The target is a type I restriction enzyme HsdR N-terminal domain-containing protein from Cytophagales: MSNKLTLNLPSFDYKIKQENGRPYILDVIRKKYIILEPEEWVRQHFIHYMLTSGYPKSLLKIERGHKYNTMAKRSDILAFSREGTPYLLVECKSPDVPITQKVFEQVANYNRIIKAPFLAVTNGMEHYFCKINFETNSFQMLDNLPAYC

The starting design is a 68-residue minibinder: SKEKIFLALFSIISNYFLEQASEEEKEKIMKNSLKSFTPKQLKAVRKYLEENIDEKYSKQYLEVLKKL

Here is the predicted structure of the unmutated complex.
């Protein structure tokens, strides 16, 4: 795996296989091998970061499907509370994609529908977290991944 | 920098809440948002609003900020 970028995320015990000359990485949430691309490398690292941080595996959903031309067509990772409501919405980008206003615009627009109280955006090298308070219509930046409560 | 990302989020999330609000609710929403910030964040937001005075809500935010 000489060409894999080292991310600013905890390492994990990943599984990679080759099929038709292309690498695939095991996704433990969807329980299948997914084509390994730079963004997928970030997503799989972030999933495991959430798991080792106490997020229940059964309450994570990966919402990457076919691309549609709709506003806020999907998030990368959605974590649910134990009550079954949205908790954390995560947008993953490739490591070479800067985290800009437009990236936040994408996830925030999708969150108008999802209404998760926590947002995260990551390219595997930089990570930004915020908490949205829907009662006071305010937000605050967080330094770290929100604790799972 | 963290300040630049904070200002970007302020702009995006502010628009999100204000787009859904009636005119009567907008001042209250702006006030609540500004009150949630630290003094350092408020200084950054004021400068941002002054530098972007032509943005949709900047003038309204500056008027609310004067009342705090």
């Amino acid at each position: 795996m000489s060409n894999k970028l080292t991310l600013n995320l905890p390492s994990f015990d990943y599984k990679i296989k080759q099929e038709n000359g292309r690498p695939y990485i095991l996704d433990v949430i969807r329980k299948k091998y997914i084509i390994l691309e730079p963004e997928e490398w970030v997503r799989q690292h972030f999933i495991h970061y959430m798991l080792t941080s106490g997020y229940p595996k059964s309450l994570l959903k990966i919402e990457r499907g076919h691309k549609y031309n709709t506003m806020a067509k999907r998030s990368d990772i959605l974590a649910f509370s134990r009550e079954g409501t949205p908790y954390l919405l995560v947008e993953c980008k490739s490591p070479d994609v800067p985290i800009t206003q437009k990236v936040f615009e994408q996830v925030a627009n999708y969150n108008r529908i999802i209404k998760a109280p926590f947002l995260a955006v990551t390219n595997g090298m930089e990570h930004y977290f915020c908490k949205i308070n829907f009662e006071t219509n305010s937000f605050q930046m967080l330094d770290n991944l929100p604790a799972y409560c | 920098s963290k300040e630049k990302i904070f200002l970007a989020l302020f702009s995006i999330i502010s628009n999100y809440f204000l787009e859904q609000a009636s005119e009567e609710e907008k001042e209250k929403i702006m006030k609540n948002s500004l009150k949630s910030f630290t003094p350092k964040q408020l200084k950054a937001v004021r400068k941002y609003l002054e530098e972007n005075i032509d943005e949709k809500y900047s003038k309204q935010y500056l008027e609310v900020l004067k009342k705090l």

The site on the target combines a helix, carrying Q101, F104, E105, A108, N109 and R112, with strands carrying Y128, C130, I132, F139 and M141. Nearby loops supply I99, T100 and D143. The binder lays its first helix across this surface, with hydrophobic side chains between two salt bridges, binder K2 to target D143 and binder E19 to target R112. Its second helix and a loop reach the strand edge around target N137 to F139.

All structures and binding effects described here are computed, and none is measured. Each trial mutates the template, meaning the best design so far, and is compared with it.

What happens when the binder takes F to A at position 6 together with L to M at position 9? Predicted affinity decreases sharply. In the template, both first-helix residues rest on target F139 and M141, and L9 also reaches F104 and C130. The variant has no reliable binding pose. Removing the ring probably strips away hydrophobic contact, though the two mutations cannot be judged separately.

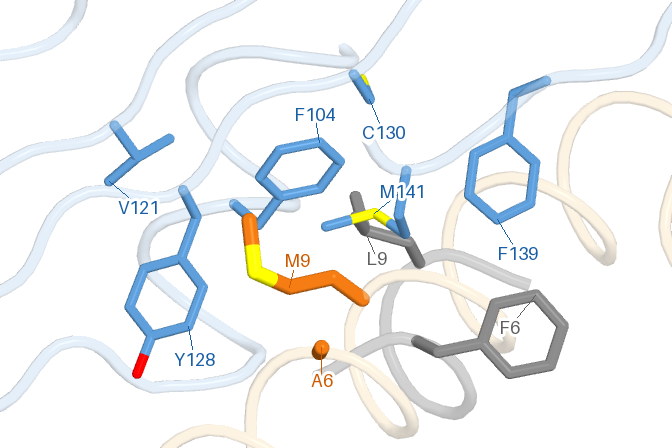
F to A at position 6 and L to M at position 9 near target F104, F139 and M141, with old side chains gray, new ones orange and target residues blue. In every panel, a dashed line is a polar contact in that particular model; the text follows the consensus of the predictions, so the two can differ.

How does the design fare with F to L at position 10 and F to M at position 37? It comes out far behind in the prediction. Binder F10, on the first helix, and F37, in a loop, both lean on target F139. With both rings replaced, no dependable pose emerges, which suggests that hydrophobicity alone is not enough at one or both positions.

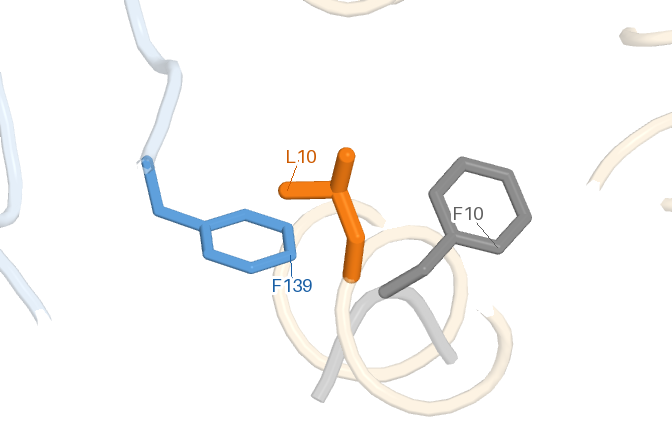
F to L at position 10 beside target F139, with the variant laid onto the earlier design's pose.

What does Y to Q at position 16 do? Predicted affinity increases, and this variant becomes the template. The first-helix tyrosine lay against target R112 and F134. Glutamine keeps R112, gives up F134, touches A108 and forms a hydrogen bond with N109. A flexible amide seems well suited to this polar stretch of the target helix.

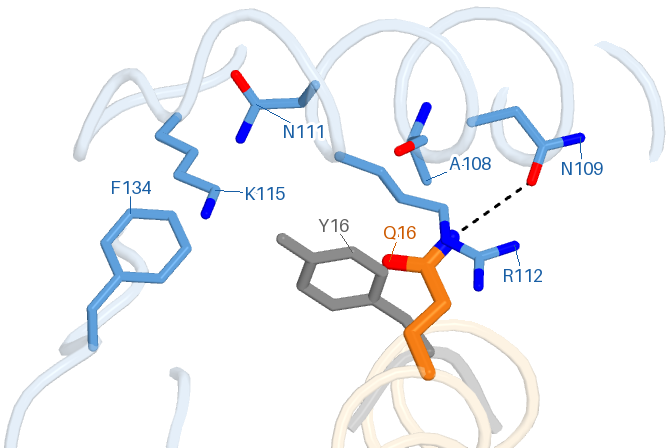
Y to Q at position 16, with target A108, N109, R112 and F134.

What about Q to F at both positions 16 and 20? The pair comes out behind in the prediction, so the glutamines stay. Binder F16 still meets target R112 but loses the contact with A108 and the hydrogen bond to N109. Further along the helix, Q20 only grazed R112, and F20 finds no lasting partner. The lost polar contact is a plausible cause, although an unpartnered ring could also contribute.

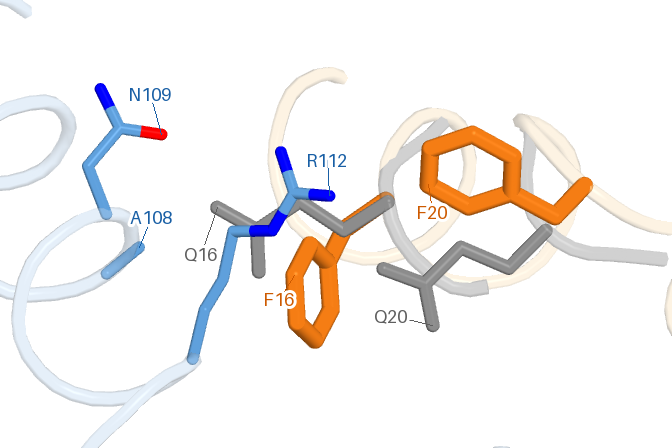
Q to F at positions 16 and 20, near target A108, N109 and R112.

On the second helix, what is the effect of I to Q at position 29? Predicted affinity decreases, and isoleucine is retained. Both side chains sit against target N137, and glutamine even adds a hydrogen bond to it. Elsewhere, binder I5 gains target T100, but I12 loses F104 and Q16 loses A108. The new bond, which must compete with water, may not repay those losses.

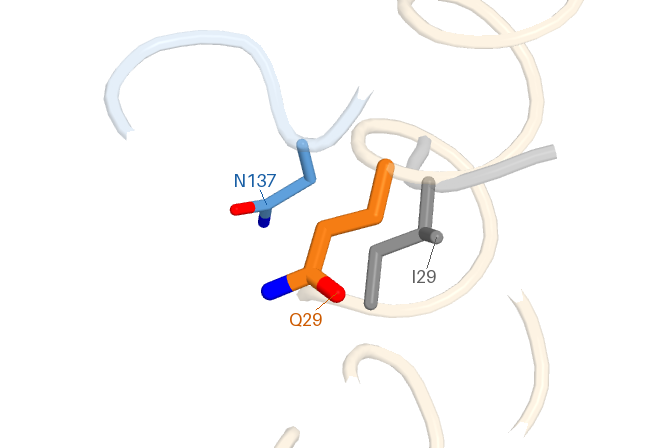
I to Q at position 29, next to target N137.

Where does F to L at position 6 leave the design? It falls behind the template in the prediction. Leucine touches the same target residues, F139 and M141, and binder I5 picks up M141 too. The contacts do not explain the drop, though a flat ring may cover this patch more fully.

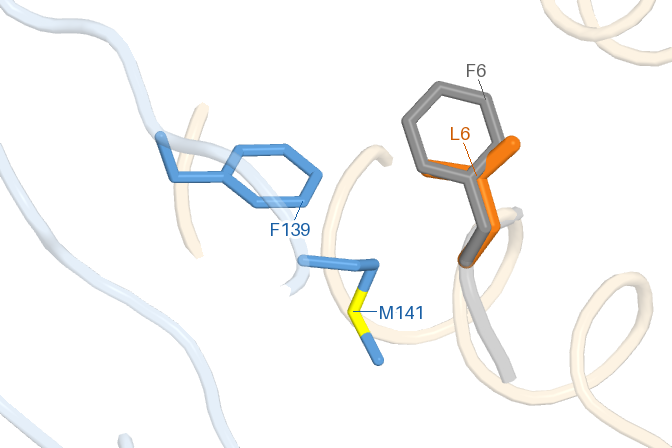
F to L at position 6, with target F139 and M141.

How is F to Y at position 10 received? Predicted affinity decreases steeply. Phenylalanine sat against target F139, whereas the tyrosine variant cannot be placed with confidence. The only addition is a hydroxyl, so there may be no room or no partner for a polar group at the ring's tip.

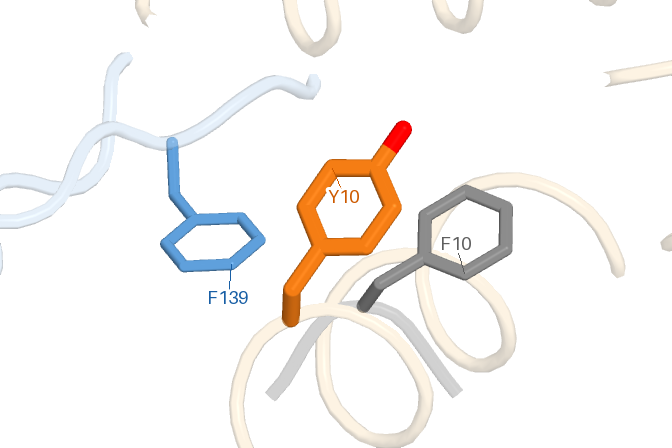
F to Y at position 10, beside target F139.

What follows from L to A at position 9 combined with I to N at position 12? The design comes out ahead in the prediction, and both mutations enter the template. Binder A9 keeps target F104 and F139 while letting go of C130 and M141. Position 12 leaves F104 and E105 for A108. Around them, binder I5 gains T100 and I13 gains F104, while Q16 loses its contacts with A108 and N109. Less bulk may let the helix settle differently, but neither mutation can be credited alone.

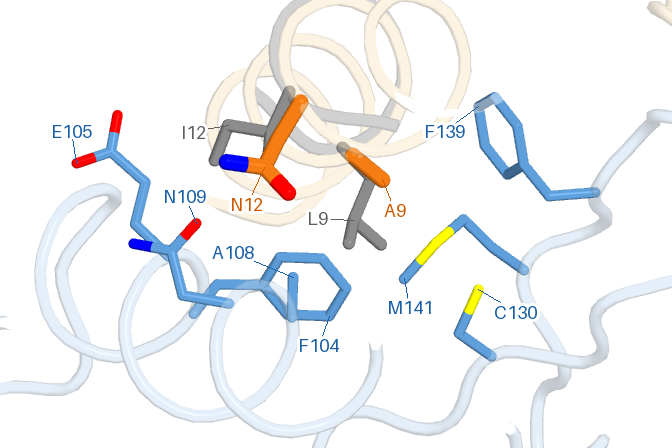
L to A at position 9 and I to N at position 12, with target F104, E105, A108 and F139.

What does the prediction make of F to I at position 10? The variant comes out far behind. The ring's contact with target F139 gives way to a complex with no trustworthy pose. Since leucine (in a pair), tyrosine and isoleucine all fare badly, this position appears to need both the shape and the nonpolar character of phenylalanine.

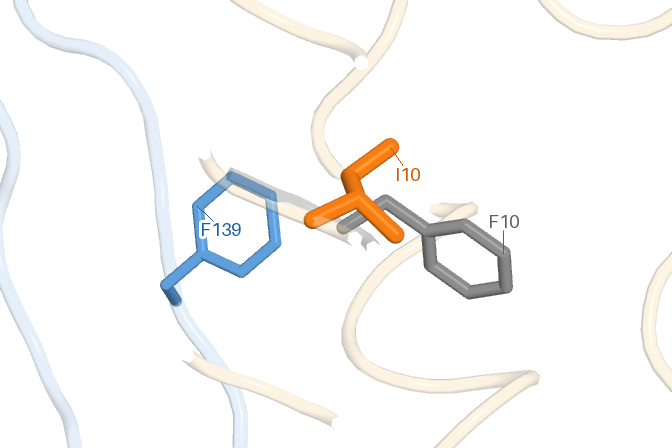
F to I at position 10, beside target F139.

What happens with A to E at position 9? There is a large decrease in predicted affinity, and no pose is well supported. Alanine was tucked against target F104 and F139. Glutamate would bring both bulk and charge into that hydrophobic space, probably shedding water without finding a compensating partner.

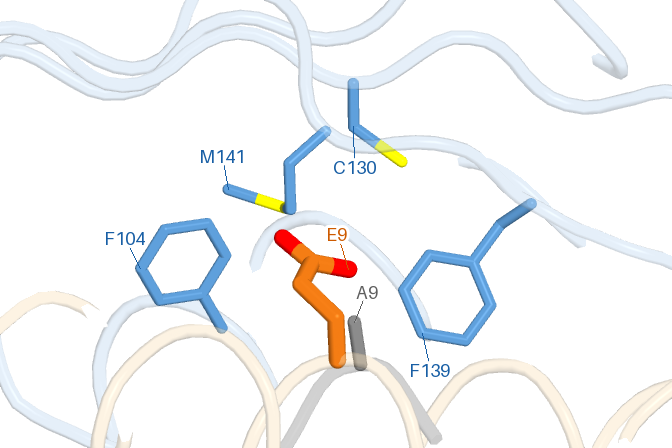
A to E at position 9, among target F104, C130, F139 and M141.

How does F to Y at position 6 compare with the template? It lands far behind in the prediction. Tyrosine keeps target M141 but leaves F139 for Y128 and F129, hydrogen bonding to the backbone of F129 and L142. Binder K2 trades its salt bridge with D143 for contacts with Y128 and the backbone of H127, and L7 reaches M141. Meanwhile, N12 loses A108 and I13 loses I132. Satisfying the hydroxyl seems to draw the helix away from more valuable contacts.

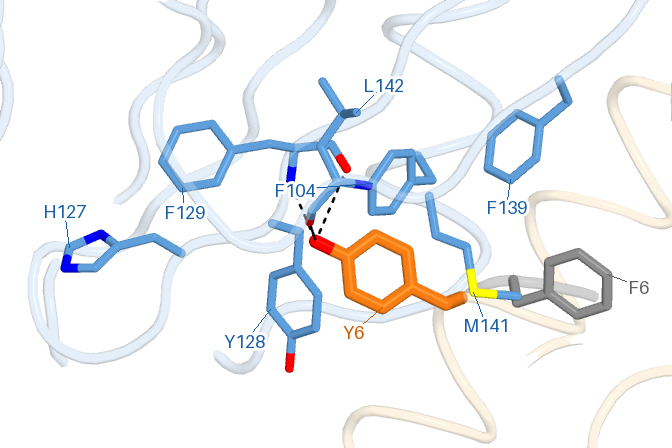
F to Y at position 6, with target Y128, F129, F139, M141 and L142.

What comes of F to S at position 6 along with I to W at position 13? Predicted affinity decreases greatly, and the binder shifts on the target. Serine touches Y128 in place of F139 and M141. Tryptophan keeps F104 and F139, loses I132, and reaches V107, L119, V121, C130 and M141. Other first-helix residues find new partners, but binder K2 loses its salt bridge and I5 loses target I99 and T100. Either mutation could be responsible, and the tryptophan's broad reach does not rescue the pair.

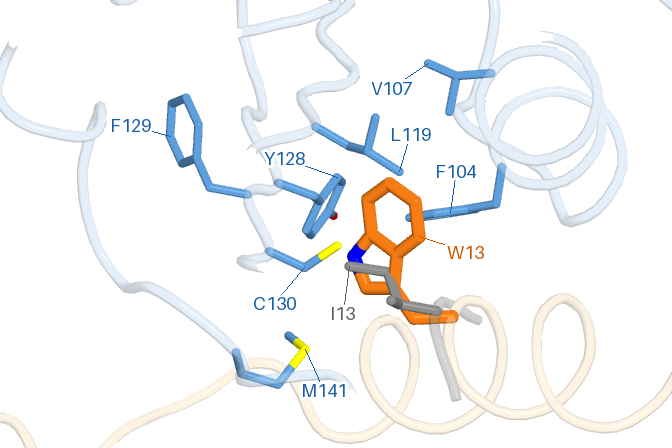
I to W at position 13 near target F104, V107, L119 and C130, with the old binder laid onto the new pose.

And F to E at position 6? This variant finishes far behind in the prediction, without a credible pose. A carboxylate replaces the ring that covered target F139 and M141, and is likely a poor match for that nonpolar surface. Phenylalanine outperforms each substitute tried here.

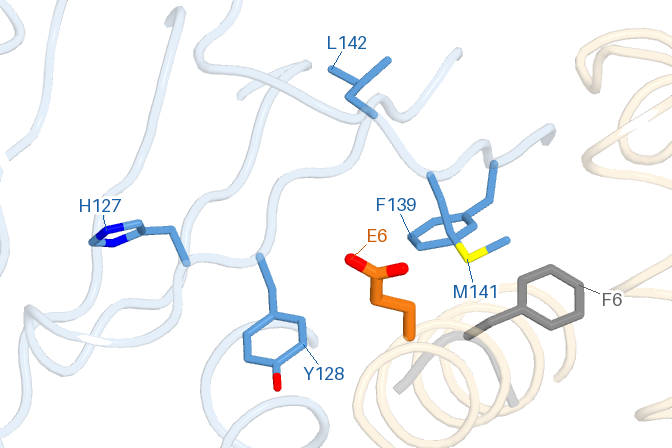
F to E at position 6, with target Y128, F139 and M141.

What is the result of K to E at position 2 with A to P at position 9? Predicted affinity decreases heavily, and the binder's placement becomes uncertain. Lysine paired with target D143, which glutamate would be expected to repel. Proline, replacing the alanine against F104 and F139, lacks the backbone NH that a helix needs. Either could account for the loss.

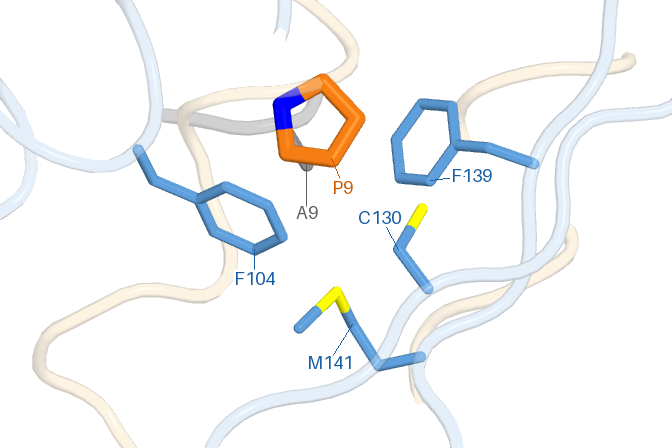
A to P at position 9, among target F104, C130, F139 and M141.

What does I to L at position 13 change? Predicted affinity increases, and leucine is carried forward. It keeps target I132 and F139 but no longer touches F104, and binder F17 loses F134. The contacts offer no explanation for the gain. Leucine's greater preference for helices, or its different branching, may help.

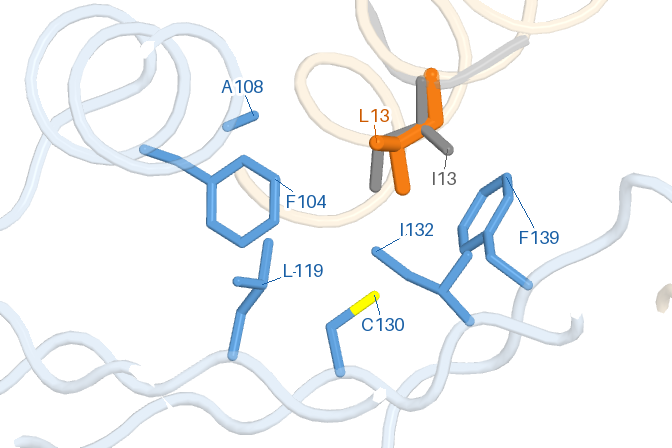
I to L at position 13, with target F104, I132 and F139.

How do K to R at position 2 and S to Q at position 33 perform together? They come out ahead in the prediction and join the template. Arginine preserves the salt bridge with target D143, though not lysine's contact with Y128. On the second helix, serine only skimmed N137 and S138, whereas glutamine lies against S138 and F139 and hydrogen bonds to the F139 backbone. Reaching the strand edge is an appealing explanation, but arginine may share the credit.

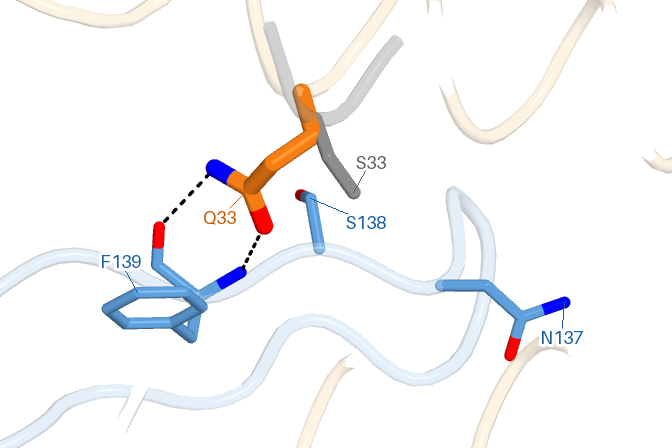
S to Q at position 33, with target N137, S138 and F139.

What about E to K at position 19 with Q to I at position 33? Predicted affinity decreases, so neither mutation is kept. The first-helix salt bridge with target R112 turns into two positive charges close together. Isoleucine cannot make glutamine's hydrogen bond and only brushes N137 and S138. Both changes look unfavorable, and their shares are unknown.

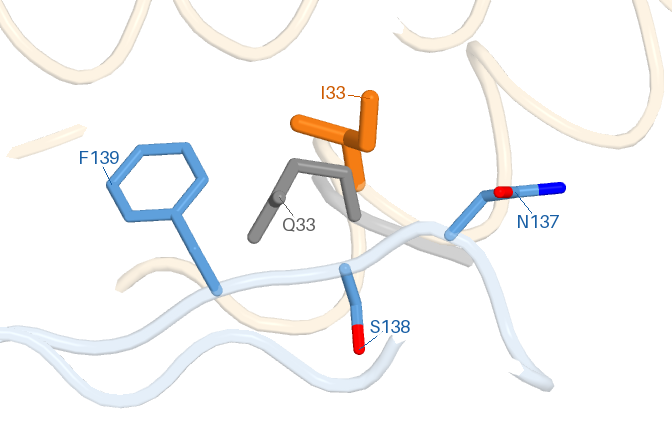
Q to I at position 33, with target N137, S138 and F139.

The best design overall comes out far ahead of the start in the prediction, with a confidently modelled interface. It carries K to R at position 2, L to A at position 9, I to N at position 12, I to L at position 13, Y to Q at position 16 and S to Q at position 33.

Its sequence is: SREKIFLAAFSNLSNQFLEQASEEEKEKIMKNQLKSFTPKQLKAVRKYLEENIDEKYSKQYLEVLKKL

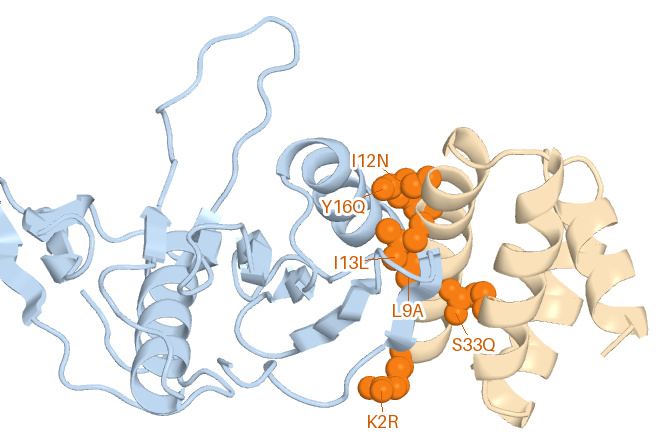
The whole final complex, with the target pale blue, the binder pale orange and side chains that differ from the start as orange spheres.

For this target, the predictions favor a binder helix with a hydrophobic center built around target F139 and F104. Binder positions 6 and 10 do best as phenylalanine, alanine serves at 9, and leucine is preferred at 13. Binder I5 covers target I99, T100, F104 and Y128, while F17 rests on I132, I29 on N137 and F37 on F139.

Around that center, the predictions favor amides and complementary charges. In the final model, binder N12 hydrogen bonds to target N109, Q16 to the backbone of A108, and Q33 to the backbone of F139. A positive side chain at position 2 meets target D143, and a negative one at 19 meets R112.

The changes to avoid, on these predictions, are tyrosine or non-aromatic residues at 6 and 10, glutamate at 6 or 9, and glutamine at 29. Proline at 9, tryptophan at 13 and reversed charges at 2 or 19 also look risky, though each appears only alongside another mutation. An added hydrogen bond seems worthwhile only when the surrounding hydrophobic fit survives.